What an antibody meets on a small DNA repair protein

What stands out on this target? A tryptophan does, held in a loop between a strand that ends in phenylalanine and a helix that carries several acidic side chains. A greasy patch and a few arginines complete the site. The target is a DNA mismatch repair protein from Microbacterium, and the sequence shown may be one domain of it. The binder is an antibody Fv, a heavy and a light variable domain. All structures and outcomes here are computed, not measured: they are predictions of binding taken from a model's own score of the interface.

Target sequence: MITMDTPELPALAWARVQVVGRGRWRVTDRSGRVLGHVHRVATDRGWRYAAERFHLASRSFRRLGEFWTPDEALECLRYQR

Starting binder: VH: QVQLQESGGGLVQPRGSLKLSCAASGFTFSFYTMNWVRQAPGKGLEWVARIDSFISETATYYADSVRDRFTISRDDSQSMLYLQMNNLKTEDTGIYYCVRSATLSDGDYWGQGTTLTVSS VL: DIQLTQSPSSLAVSAGEKVTMNCKSSQNLYNSAMGKNRLAWYRQKPGQSPKLLIYWASTRESGVPDRFTGSGSGTDFTLTISSVQAEDLAVYYCKQWDQYITFGGGTKLEIK

Predicted starting complex, target first:
């Protein structure tokens, strides 16, 4: 199996963000646990950013909400379970 | 502590150009959407431009009053926000504020402002 | 664009009185994902930059006295000052930050 080597972006105090696809970012906490994804969505009024929670037990993502800014989507992952 | 400090204001003739700067500190600048907001003398507050973080590939948005004349940009390595203003008009006169908008968990932060005067 | 209409445009009251001012939005500001409205209130004292008082319609910013209360939802919002003090002489602005940032025209508060 070939592991994908994704360049690491600047870190927040509480998380790291990695590109994992076109318009999709993985958010991990500082210990390496996956918190979820941010997914960019095109709309007729511009870009929106979906926050998706990763649930380890089911190994799946659940949409938490959509936001007009990526920083709100990141904070949604930080504070919402 | 979040801090924003604008600079680069001054006196410019109509149709002139000027570039404003904002130095940011106390937060991971590259992750945040940033804005310019202005206020004409004795008038209310007017949003000017927005630039998103690297996640949006730094998408930019402008008020109709400044579209095609102003360019917002950022340098994440230096934590700097910029506003290039071309073809300036007297109605562009005012105080220009660097603003990090309120987030889900935090209020917004404003600099002290820098003054632009467009006068012949 | 979302328009914010503030009323009244100005008012004058005596210290200790209650003040209510309104902000009406042309579009619903409720964010269903967060269960909160994208509306904020600012105080701008003469010669100073705007200072955030309230965000998410009713959340008081740190250090803001509890005499300032934000309320309302959807398109209609209210800032209330329960007992006005001399330092509250200012212009008050509402702001929304849904897609873009839009400000109301302001309400000027004078102390008799």
């Amino acid at each position: 199996m070939i592991t994908m080597d994704t360049p690491e972006l600047p870190a927040l105090a509480w998380a790291r963000v990695q590109v994992v696809g076109r318009g999709r970012w993985r958010v991990t906490d500082r210990s390496g646990r996956v918190l979820g994804h941010v997914h960019r969505v095109a709309t007729d009024r511009g870009w929106r950013y979906a926050a998706e929670r990763f649930h380890l037990a089911s190994r799946s993502f659940r949409r938490l909400g959509e936001f007009w800014t990526p920083d709100e989507a990141l904070e949604c992952l930080r504070y919402q379970r | 502590q979040v801090q924003l400090q604008e600079s680069g204001g001054g006196l410019v003739q109509p149709r002139g150009s000027l570039k404003l700067s904002c130095a940011a500190s106390g937060f991971t600048f590259s992750f945040y959407t940033m804005n310019w907001v202005r206020q004409a003398p004795g008038k209310g507050l007017e949003w000017v431009a927005r630039i998103d973080s690297f996640i949006s590939e730094t998408a930019t948005y402008y008020a109709d009053s400044v579209r095609d004349r102003f360019t917002i940009s950022r340098d994440d390595s230096q934590s700097m926000l910029y506003l290039q203003m071309n073809n300036l008009k007297t109605e562009d006169t005012g105080i220009y504020y660097c603003v990090r908008s309120a987030t889900l968990s935090d209020g917004d932060y404003w600099g002290q402002g820098t003054t632009l005067t467009v006068s012949s | 664009d979302i328009q914010l209409t503030q009323s009244p445009s100005s008012l004058a009251v005596s210290a200790g009185e209650k003040v209510t001012m309104n902000c009406k939005s042309s579009q619903n500001l409720y964010n269903s994902a967060m269960g909160k409205n994208r509306l904020a209130w600012y105080r701008q004292k003469p010669g100073q930059s705007p200072k955030l008082l309230i965000y998410w319609a009713s959340t008081r910013e740190s250090g803001v006295p509890d005499r300032f209360t934000g309320s309302g939802s959807g398109t209609d919002f209210t800032l209330t000052i329960s007992s006005v003090q001399a330092e509250d002489l200012a212009v008050y602005y509402c702001k929304q930050w849904d897609q873009y940032i839009t400000f109301g025209g302001g309400t000027k508060l004078e102390i008799k």

How are residues named? H: and L: mark the binder's heavy and light chains, and residues without a prefix belong to the target. Numbers run sequentially along each chain. Each variant is compared with the baseline, the best design so far.

1. What happens if H:Arg50, in CDR-H2, becomes proline (H:Arg50Pro)? In the baseline, the arginine side chain hydrogen-bonds to the backbone of Trp68. The substitution is expected to hurt, and the baseline stays. The model cannot place Pro50 with confidence. A likely reason is that proline's side chain has no polar group to replace the lost hydrogen bond.

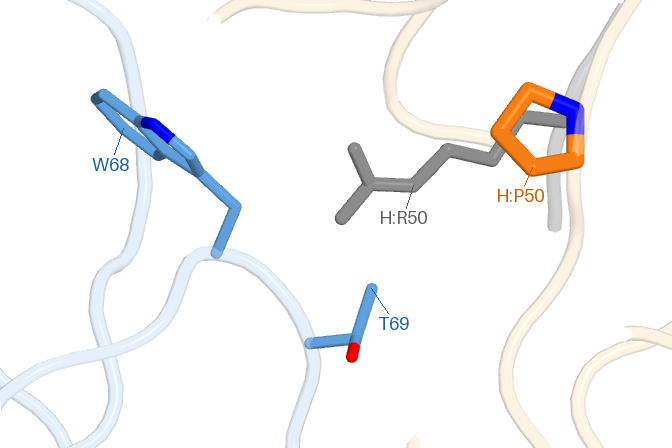
H:Arg50Pro near Trp68 and Thr69, laid onto the earlier design's pose, with the old side chain gray, the new one orange and the target blue. These views use one predicted model apiece and draw its polar contacts as dashes; only those that persist from model to model count as bonds in the text.

2. Can the binder take H:Leu104Lys in CDR-H3 together with L:Arg38Ala in CDR-L1? H:Leu104 packs against Phe67, Glu72, Glu75 and Cys76, and its backbone hydrogen-bonds to Glu75. L:Arg38 forms a salt bridge with Glu72. Predicted affinity decreases, so neither substitution is kept. Neither new side chain settles into a reliable position. Alanine is too short and uncharged to replace the salt bridge, which may contribute, but the pair does not show which substitution matters more.

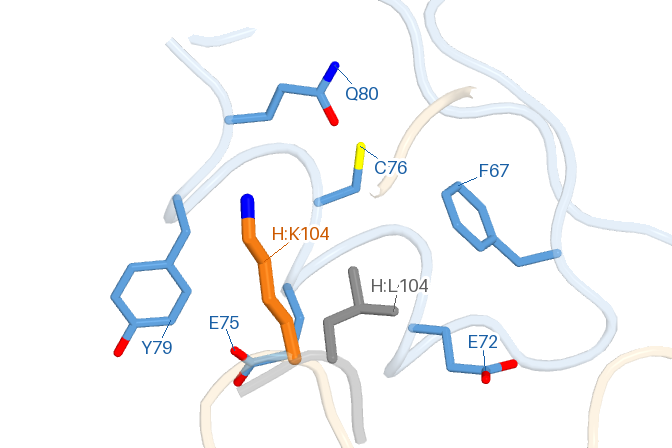
H:Leu104Lys, with Phe67, Glu72, Glu75, Cys76, Tyr79 and Gln80 of the target.

3. What if H:Glu57Pro, in CDR-H2, is combined with the smaller trim H:Leu104Val? H:Glu57 makes a salt bridge with Arg40, while H:Leu104 has the contacts just described. The result is a predicted gain, and both substitutions enter the baseline. Pro57 only grazes Arg40, and Val104 packs on Glu75, Cys76 and Tyr79. Elsewhere, the backbone of H:Thr33 gains a hydrogen bond to Asp71 and H:Asp52 packs on Pro70, but H:Tyr32 leaves Asp71 and H:Ser56 leaves Tyr49. These contacts do not clearly explain the gain, and the two substitutions cannot be separated.

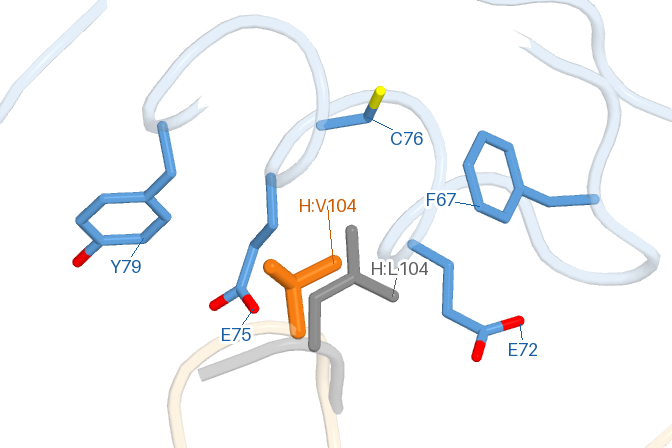
H:Leu104Val, with Phe67, Glu72, Glu75, Cys76 and Tyr79.

4. Does a second proline fit beside the first, as H:Ser56Pro, if H:Val104Leu restores the original leucine? H:Ser56 makes only slight contact with Trp25 and Arg40, and H:Val104 packs on Glu75, Cys76 and Tyr79. Predicted affinity rises, and both substitutions are carried forward alongside Pro57. The backbone of Pro56 now hydrogen-bonds to Arg40. Leu104 regains Phe67 and Glu72, keeps Glu75 and Cys76, and recovers its backbone hydrogen bond to Glu75; L:Met34 loses its packing on Phe67. Leucine's larger greasy surface may help, though the proline could equally be responsible.

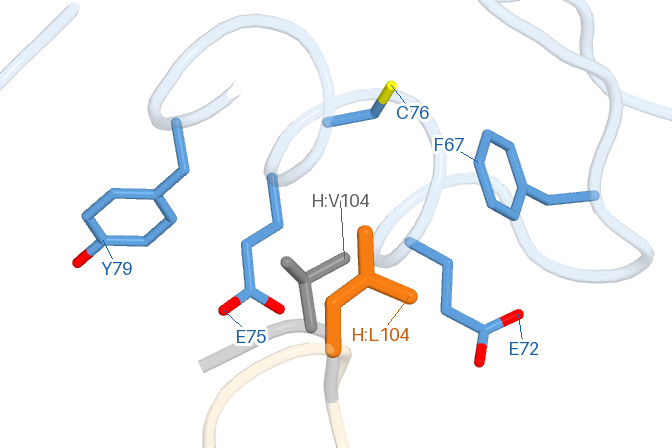
H:Val104Leu, with Phe67, Glu72, Glu75, Cys76 and Tyr79.

5. Is a larger side chain useful at the next CDR-H3 position, as H:Ser105His? The serine hydrogen-bonds to Glu75 through both its backbone and its side chain. Predicted affinity is essentially unchanged, and the baseline keeps serine. His105 retains the backbone bond and packs on Glu75 and Tyr79. In the light chain, the backbone of L:Asp98 bonds to Trp68 and the side chain of L:Tyr100 bonds to the backbone of Arg45, while L:Gln99 loses its own bond and packing there. Histidine's larger surface perhaps offsets the lost side-chain hydrogen bond.

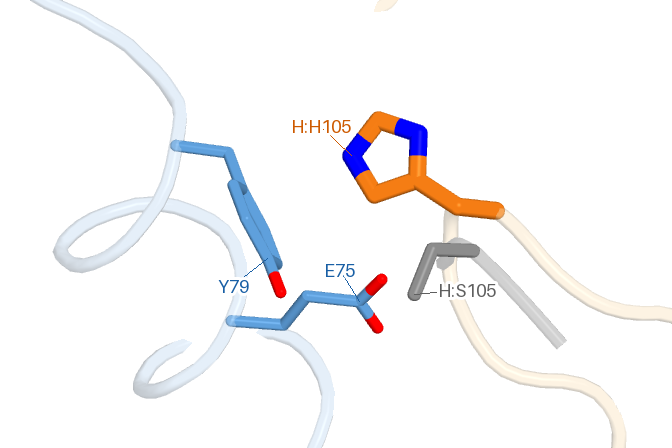
H:Ser105His beside Glu75 and Tyr79.

6. Can an aromatic ring replace a charge, as in L:Arg38Tyr? In CDR-L1, the arginine holds Glu72 through a salt bridge. This substitution, tested alone, is expected to help, and Tyr38 joins the baseline. It hydrogen-bonds to Glu72 and also packs on it. L:Asp1 gains a salt bridge with Arg45, and the side chain of L:Asn31 bonds to the backbone of Glu66. In exchange, H:Phe54 leaves Pro70, and H:Leu104 trades Phe67 and Glu72 for Tyr79. Tyrosine probably suits the spot because it combines a broad ring with a polar group.

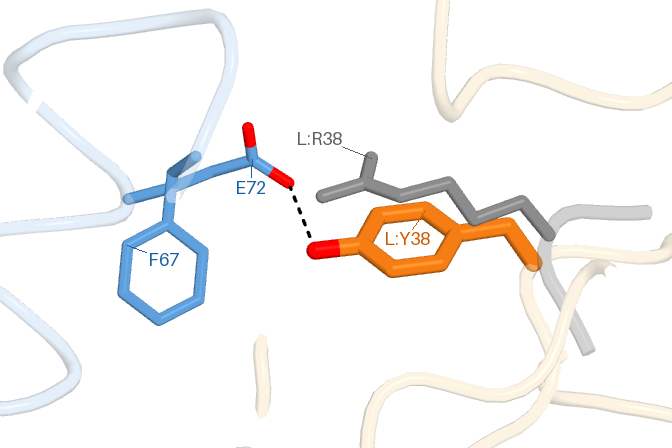
L:Arg38Tyr, with Phe67 and Glu72.

7. What do L:Met34Phe in CDR-L1 and L:Asp98Val in CDR-L3 do together? L:Met34 packs on Phe67, and L:Asp98 lies close to Trp68 with little real contact. A large predicted loss follows, and the baseline is unchanged. Yet Phe34 still packs on Phe67, and Val98 packs on Trp68 and bonds to it through its backbone. H:Leu104 regains Glu72 and Cys76 but loses Tyr79. The listed contacts do not account for so large a drop, nor do they say which substitution causes it.

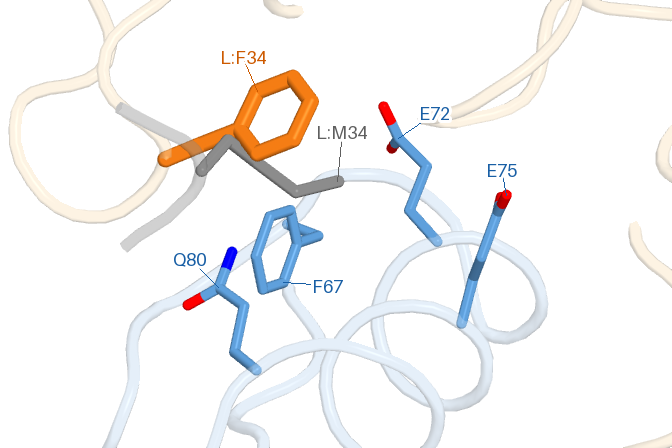
L:Met34Phe, with Phe67, Glu72, Glu75 and Gln80.

8. Would tyrosine serve at the arginine position in CDR-H2, as H:Arg50Tyr, with L:Asn31Ile added in CDR-L1? H:Arg50 bonds through its side chain to the backbone of Trp68, and L:Asn31 does the same to the backbone of Glu66. Predicted affinity falls steeply, and both substitutions are dropped. Neither new residue is placed with confidence. Losing the long, charged arginine plausibly contributes, since proline there is also predicted to hurt, but this pair does not isolate it.

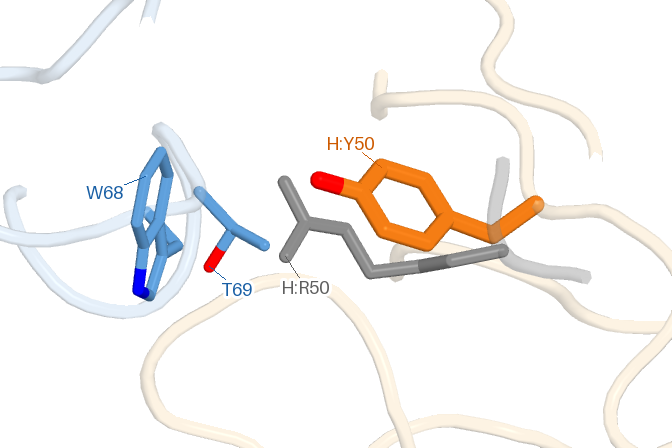
H:Arg50Tyr near Trp68 and Thr69.

9. How much does the exact shape of a greasy side chain matter, with H:Ile55Leu in CDR-H2 and L:Ala33Val in CDR-L1? H:Ile55 packs on Trp25 and Pro70, while L:Ala33 lightly brushes Leu64, Gly65, Phe67, Cys76 and Gln80. The pair leaves predicted affinity about level, and the baseline stands. Leu55 packs on Trp25, Val38, Tyr49, Pro70 and Leu74, and Val33 packs on Gly65. L:Gln99 gains packing on Arg45, but L:Asn31 loses its bond to Glu66. Isoleucine and leucine are alike in size and greasiness, which may be why little changes.

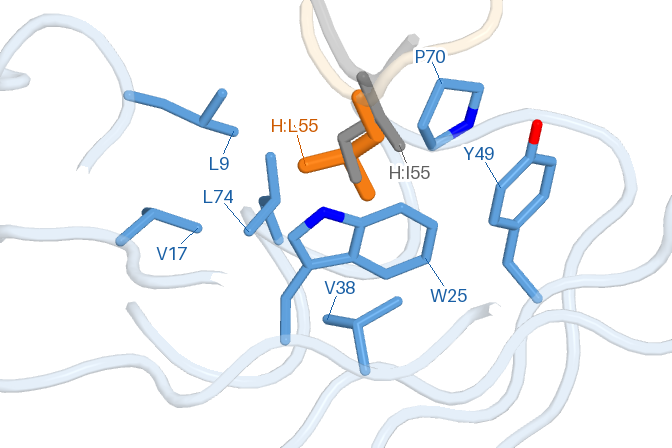
H:Ile55Leu, with Leu9, Val17, Trp25, Val38, Tyr49, Pro70 and Leu74.

10. Can a positive charge exploit the acidic helix, using H:Ser53Lys in CDR-H2 with H:Phe31Met in CDR-H1? H:Phe31 packs on Leu12, Asp71 and Leu74, and H:Ser53 sits lightly against Pro70 and Asp71. Predicted affinity drops sharply, and neither substitution is kept. Lys53 does form a salt bridge with Asp71 and packs on it, but Met31 retains only Leu12. The whole pose shifts: H:Arg50 packs on Thr69, L:Asn31 on Phe67 and L:Met34 on Cys76, while H:Thr33 leaves Thr69, H:Phe54 leaves Leu74 and Pro56 loses its backbone bond to Arg40. Loss of the broad phenylalanine ring may outweigh the new charge pair, though the two are not tested apart.

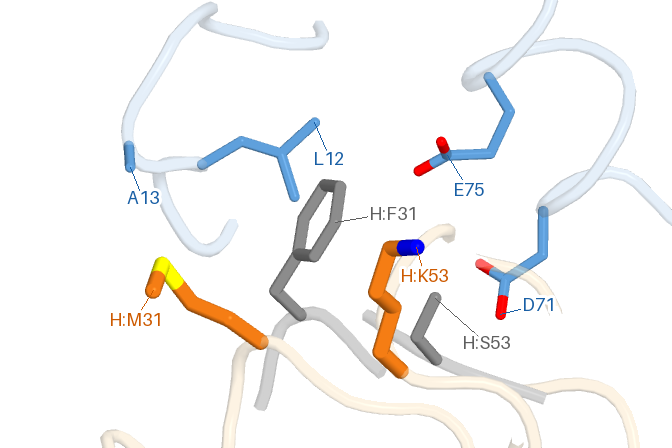
H:Phe31Met and H:Ser53Lys, with Leu12, Ala13, Asp71 and Glu75, the old binder laid onto the new pose.

11. What if the greasy CDR-H2 contact becomes charged, as H:Ile55Arg, alongside L:Asp98Asn? H:Ile55 packs on Trp25 and Pro70; L:Asp98 has only a loose contact with Trp68. The pair is expected to hurt badly, and the baseline remains. Arg55 has just a faint touch on Val19 and Trp25, although the backbone of Asn98 bonds to Trp68. H:Phe31 moves onto Leu9, Pro10 and Val17 and off Asp71, H:Tyr61 leaves Gly46, and L:Asp1 loses its salt bridge with Arg45. A charged side chain probably suits this greasy surface poorly, though Asn98 may share the blame.

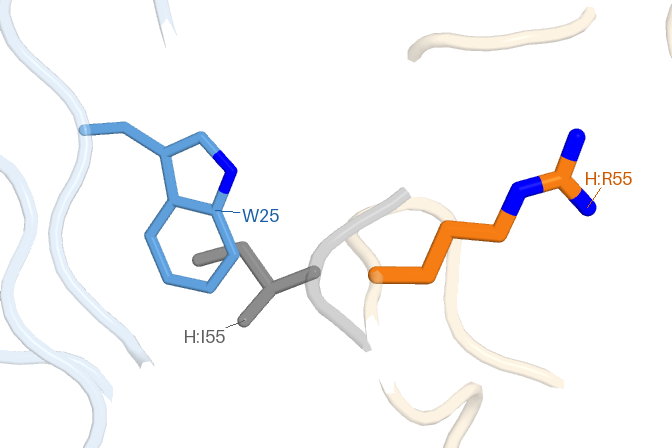
H:Ile55Arg beside Trp25, the old binder laid onto the new pose.

12. How does L:Asp98Val fare with a different partner, H:Thr58Tyr in CDR-H2? H:Thr58 has no steady contact with the target, and L:Asp98 is only marginally in touch with Trp68. Predicted affinity increases, and both substitutions enter the baseline. Tyr58 merely skims Leu9, and Val98 remains a light neighbor of Trp68. Nearby, H:Ile55 packs on Val38, Pro56 on Trp25 and Pro57 on Trp47, while L:Asp1 loses Arg45 and L:Asn31 loses its bond to Glu66. The added greasy packing in CDR-H2 may explain the gain, but credit cannot be divided between the two.

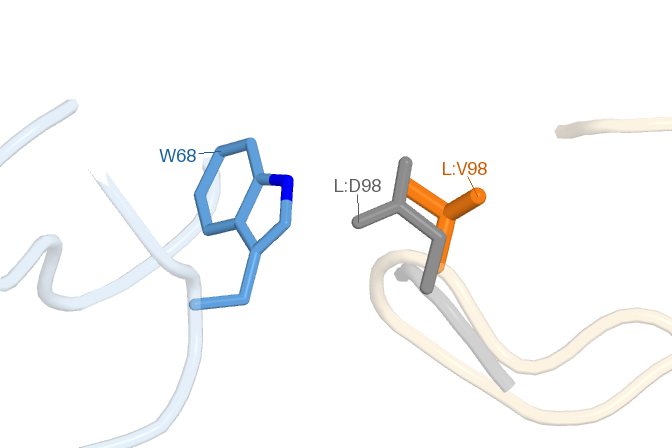
L:Asp98Val beside Trp68.

13. Does L:Met34Phe do better when paired with H:Asp106Glu in CDR-H3? L:Met34 packs on Phe67, and its backbone hydrogen-bonds to Gln80; H:Asp106 has no steady target contact. The answer is a large predicted loss, and the baseline holds. Glu106 still finds no partner, and Phe34 has only slight contact with Phe67 and Gln80. H:Asp52 bonds to Tyr49, H:Ala59 packs on Trp47 and H:Thr103 bonds to Glu75, but H:Phe31 leaves Glu75 and H:Ile55 leaves Tyr49 and Leu74. The bulky ring may fit less well than methionine's slimmer chain, although Glu106 cannot be excluded as a cause.

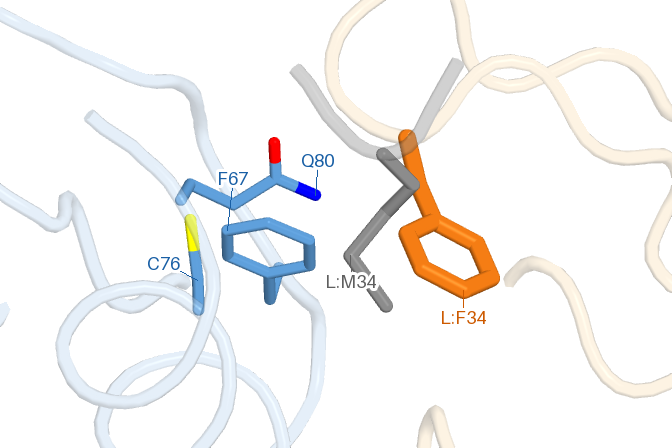
L:Met34Phe, with Phe67, Cys76 and Gln80.

14. Are two ring positions replaceable at once, by H:Phe31Asp and L:Tyr38Val? H:Phe31 packs on Leu12, Asp71, Leu74 and Glu75, while L:Tyr38 packs on Glu72 and hydrogen-bonds to it. Predicted affinity falls far below the baseline, which keeps both rings. Neither replacement is confidently positioned. Aspartate would bring a negative charge near Asp71 and Glu75, a plausible source of repulsion, but the effects of the two substitutions remain entangled.

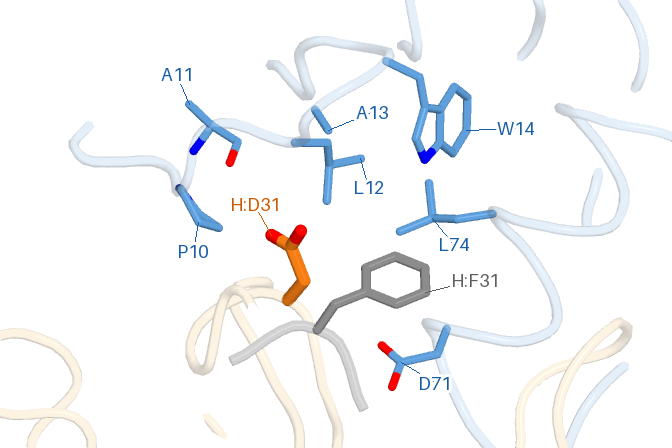
H:Phe31Asp, with Pro10, Ala11, Leu12, Ala13, Trp14, Asp71 and Leu74.

15. Can a residue with no steady target contact still matter, as tested by H:Ala102Pro at the base of CDR-H3? This time the substitution stands alone. It is expected to hurt substantially, and alanine stays. Pro102 comes only marginally near Glu72. H:Asp52 gains a hydrogen bond to Tyr49, but H:Ile55 leaves Val38 and L:Gln99 loses its side-chain bond to the backbone of Arg45. These modest changes do not fully explain the size of the loss.

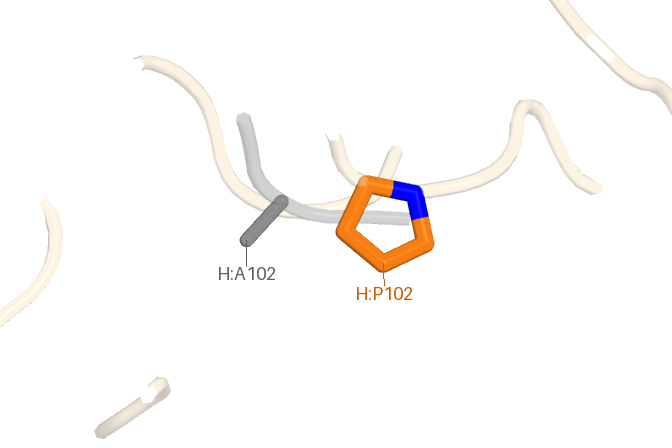
H:Ala102Pro, with no target residue close enough to be drawn.

16. And if H:Ala102Pro is joined by L:Met34Phe? As before, H:Ala102 has no steady contact, and L:Met34 packs on Phe67 with a backbone bond to Gln80. The pair brings another large predicted loss, and the baseline is retained. Pro102 makes no steady contact, and Phe34 is barely in reach of Gln80. H:Asp52 bonds to Tyr49, H:Thr103 bonds to Glu75 and the backbone of H:Ser105 does too, yet H:Ile55 leaves Leu74 and L:Gln99 loses the backbone of Arg45. Since Pro102 alone is already predicted to be costly, this result says little about Phe34 by itself.

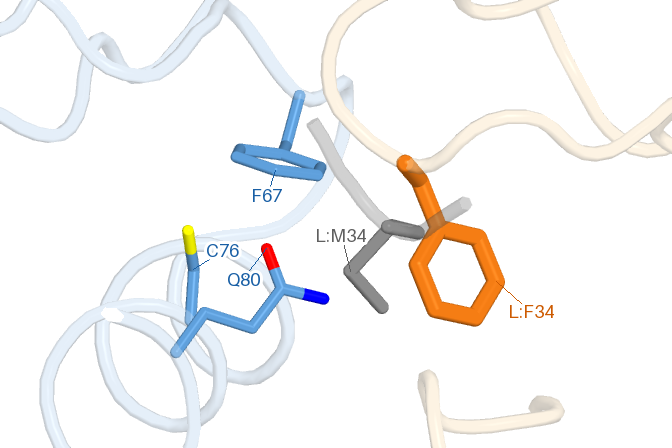
L:Met34Phe, with Phe67, Cys76 and Gln80.

Which design ends up best? It is the baseline after the H:Thr58Tyr and L:Asp98Val pair, carrying H:Ser56Pro, H:Glu57Pro, H:Thr58Tyr, L:Arg38Tyr and L:Asp98Val. It is predicted to bind far better than the starting design.

Final binder: VH: QVQLQESGGGLVQPRGSLKLSCAASGFTFSFYTMNWVRQAPGKGLEWVARIDSFIPPYATYYADSVRDRFTISRDDSQSMLYLQMNNLKTEDTGIYYCVRSATLSDGDYWGQGTTLTVSS VL: DIQLTQSPSSLAVSAGEKVTMNCKSSQNLYNSAMGKNYLAWYRQKPGQSPKLLIYWASTRESGVPDRFTGSGSGTDFTLTISSVQAEDLAVYYCKQWVQYITFGGGTKLEIK

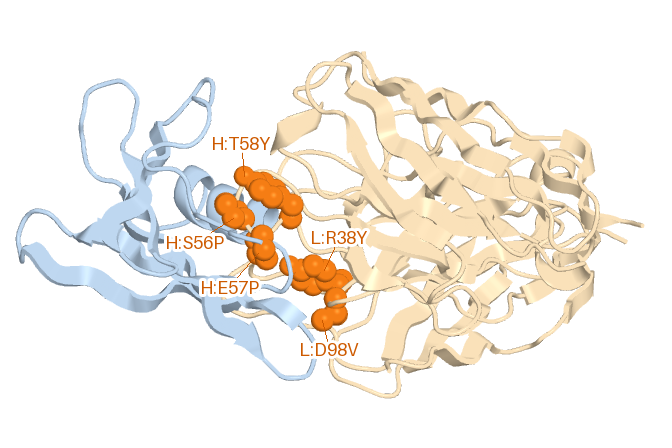
The whole final complex, with the target pale blue, the binder pale orange and the side chains that differ from the start as orange spheres.

What does this target want from a binder? The predictions favor a greasy heavy-chain surface. H:Phe31 and H:Phe54 cover the patch around Leu12 and Leu74, and H:Ile55 reaches Trp25 and Pro70; leucine appears tolerated at 55, while arginine there is suspect. H:Leu104 should stay greasy, since valine and leucine both occur in improved designs and lysine only in a worse one. H:Arg50 should keep its bond to the Trp68 backbone. At L:38, tyrosine is the clearest single improvement, meeting Glu72 with both a ring and a polar group. The prolines at H:56 and H:57 look favorable, but each arrived with a partner, as did H:Tyr58 and L:Val98.

What is best avoided? Proline at H:102 is predicted to be costly even without steady target contact, and proline at H:50 also hurts. L:Met34 is best left alone: phenylalanine appears only in variants with large predicted losses, though never by itself. Finally, a new salt bridge is no guarantee of a gain, and losing one need not be a setback if the replacement suits its surroundings.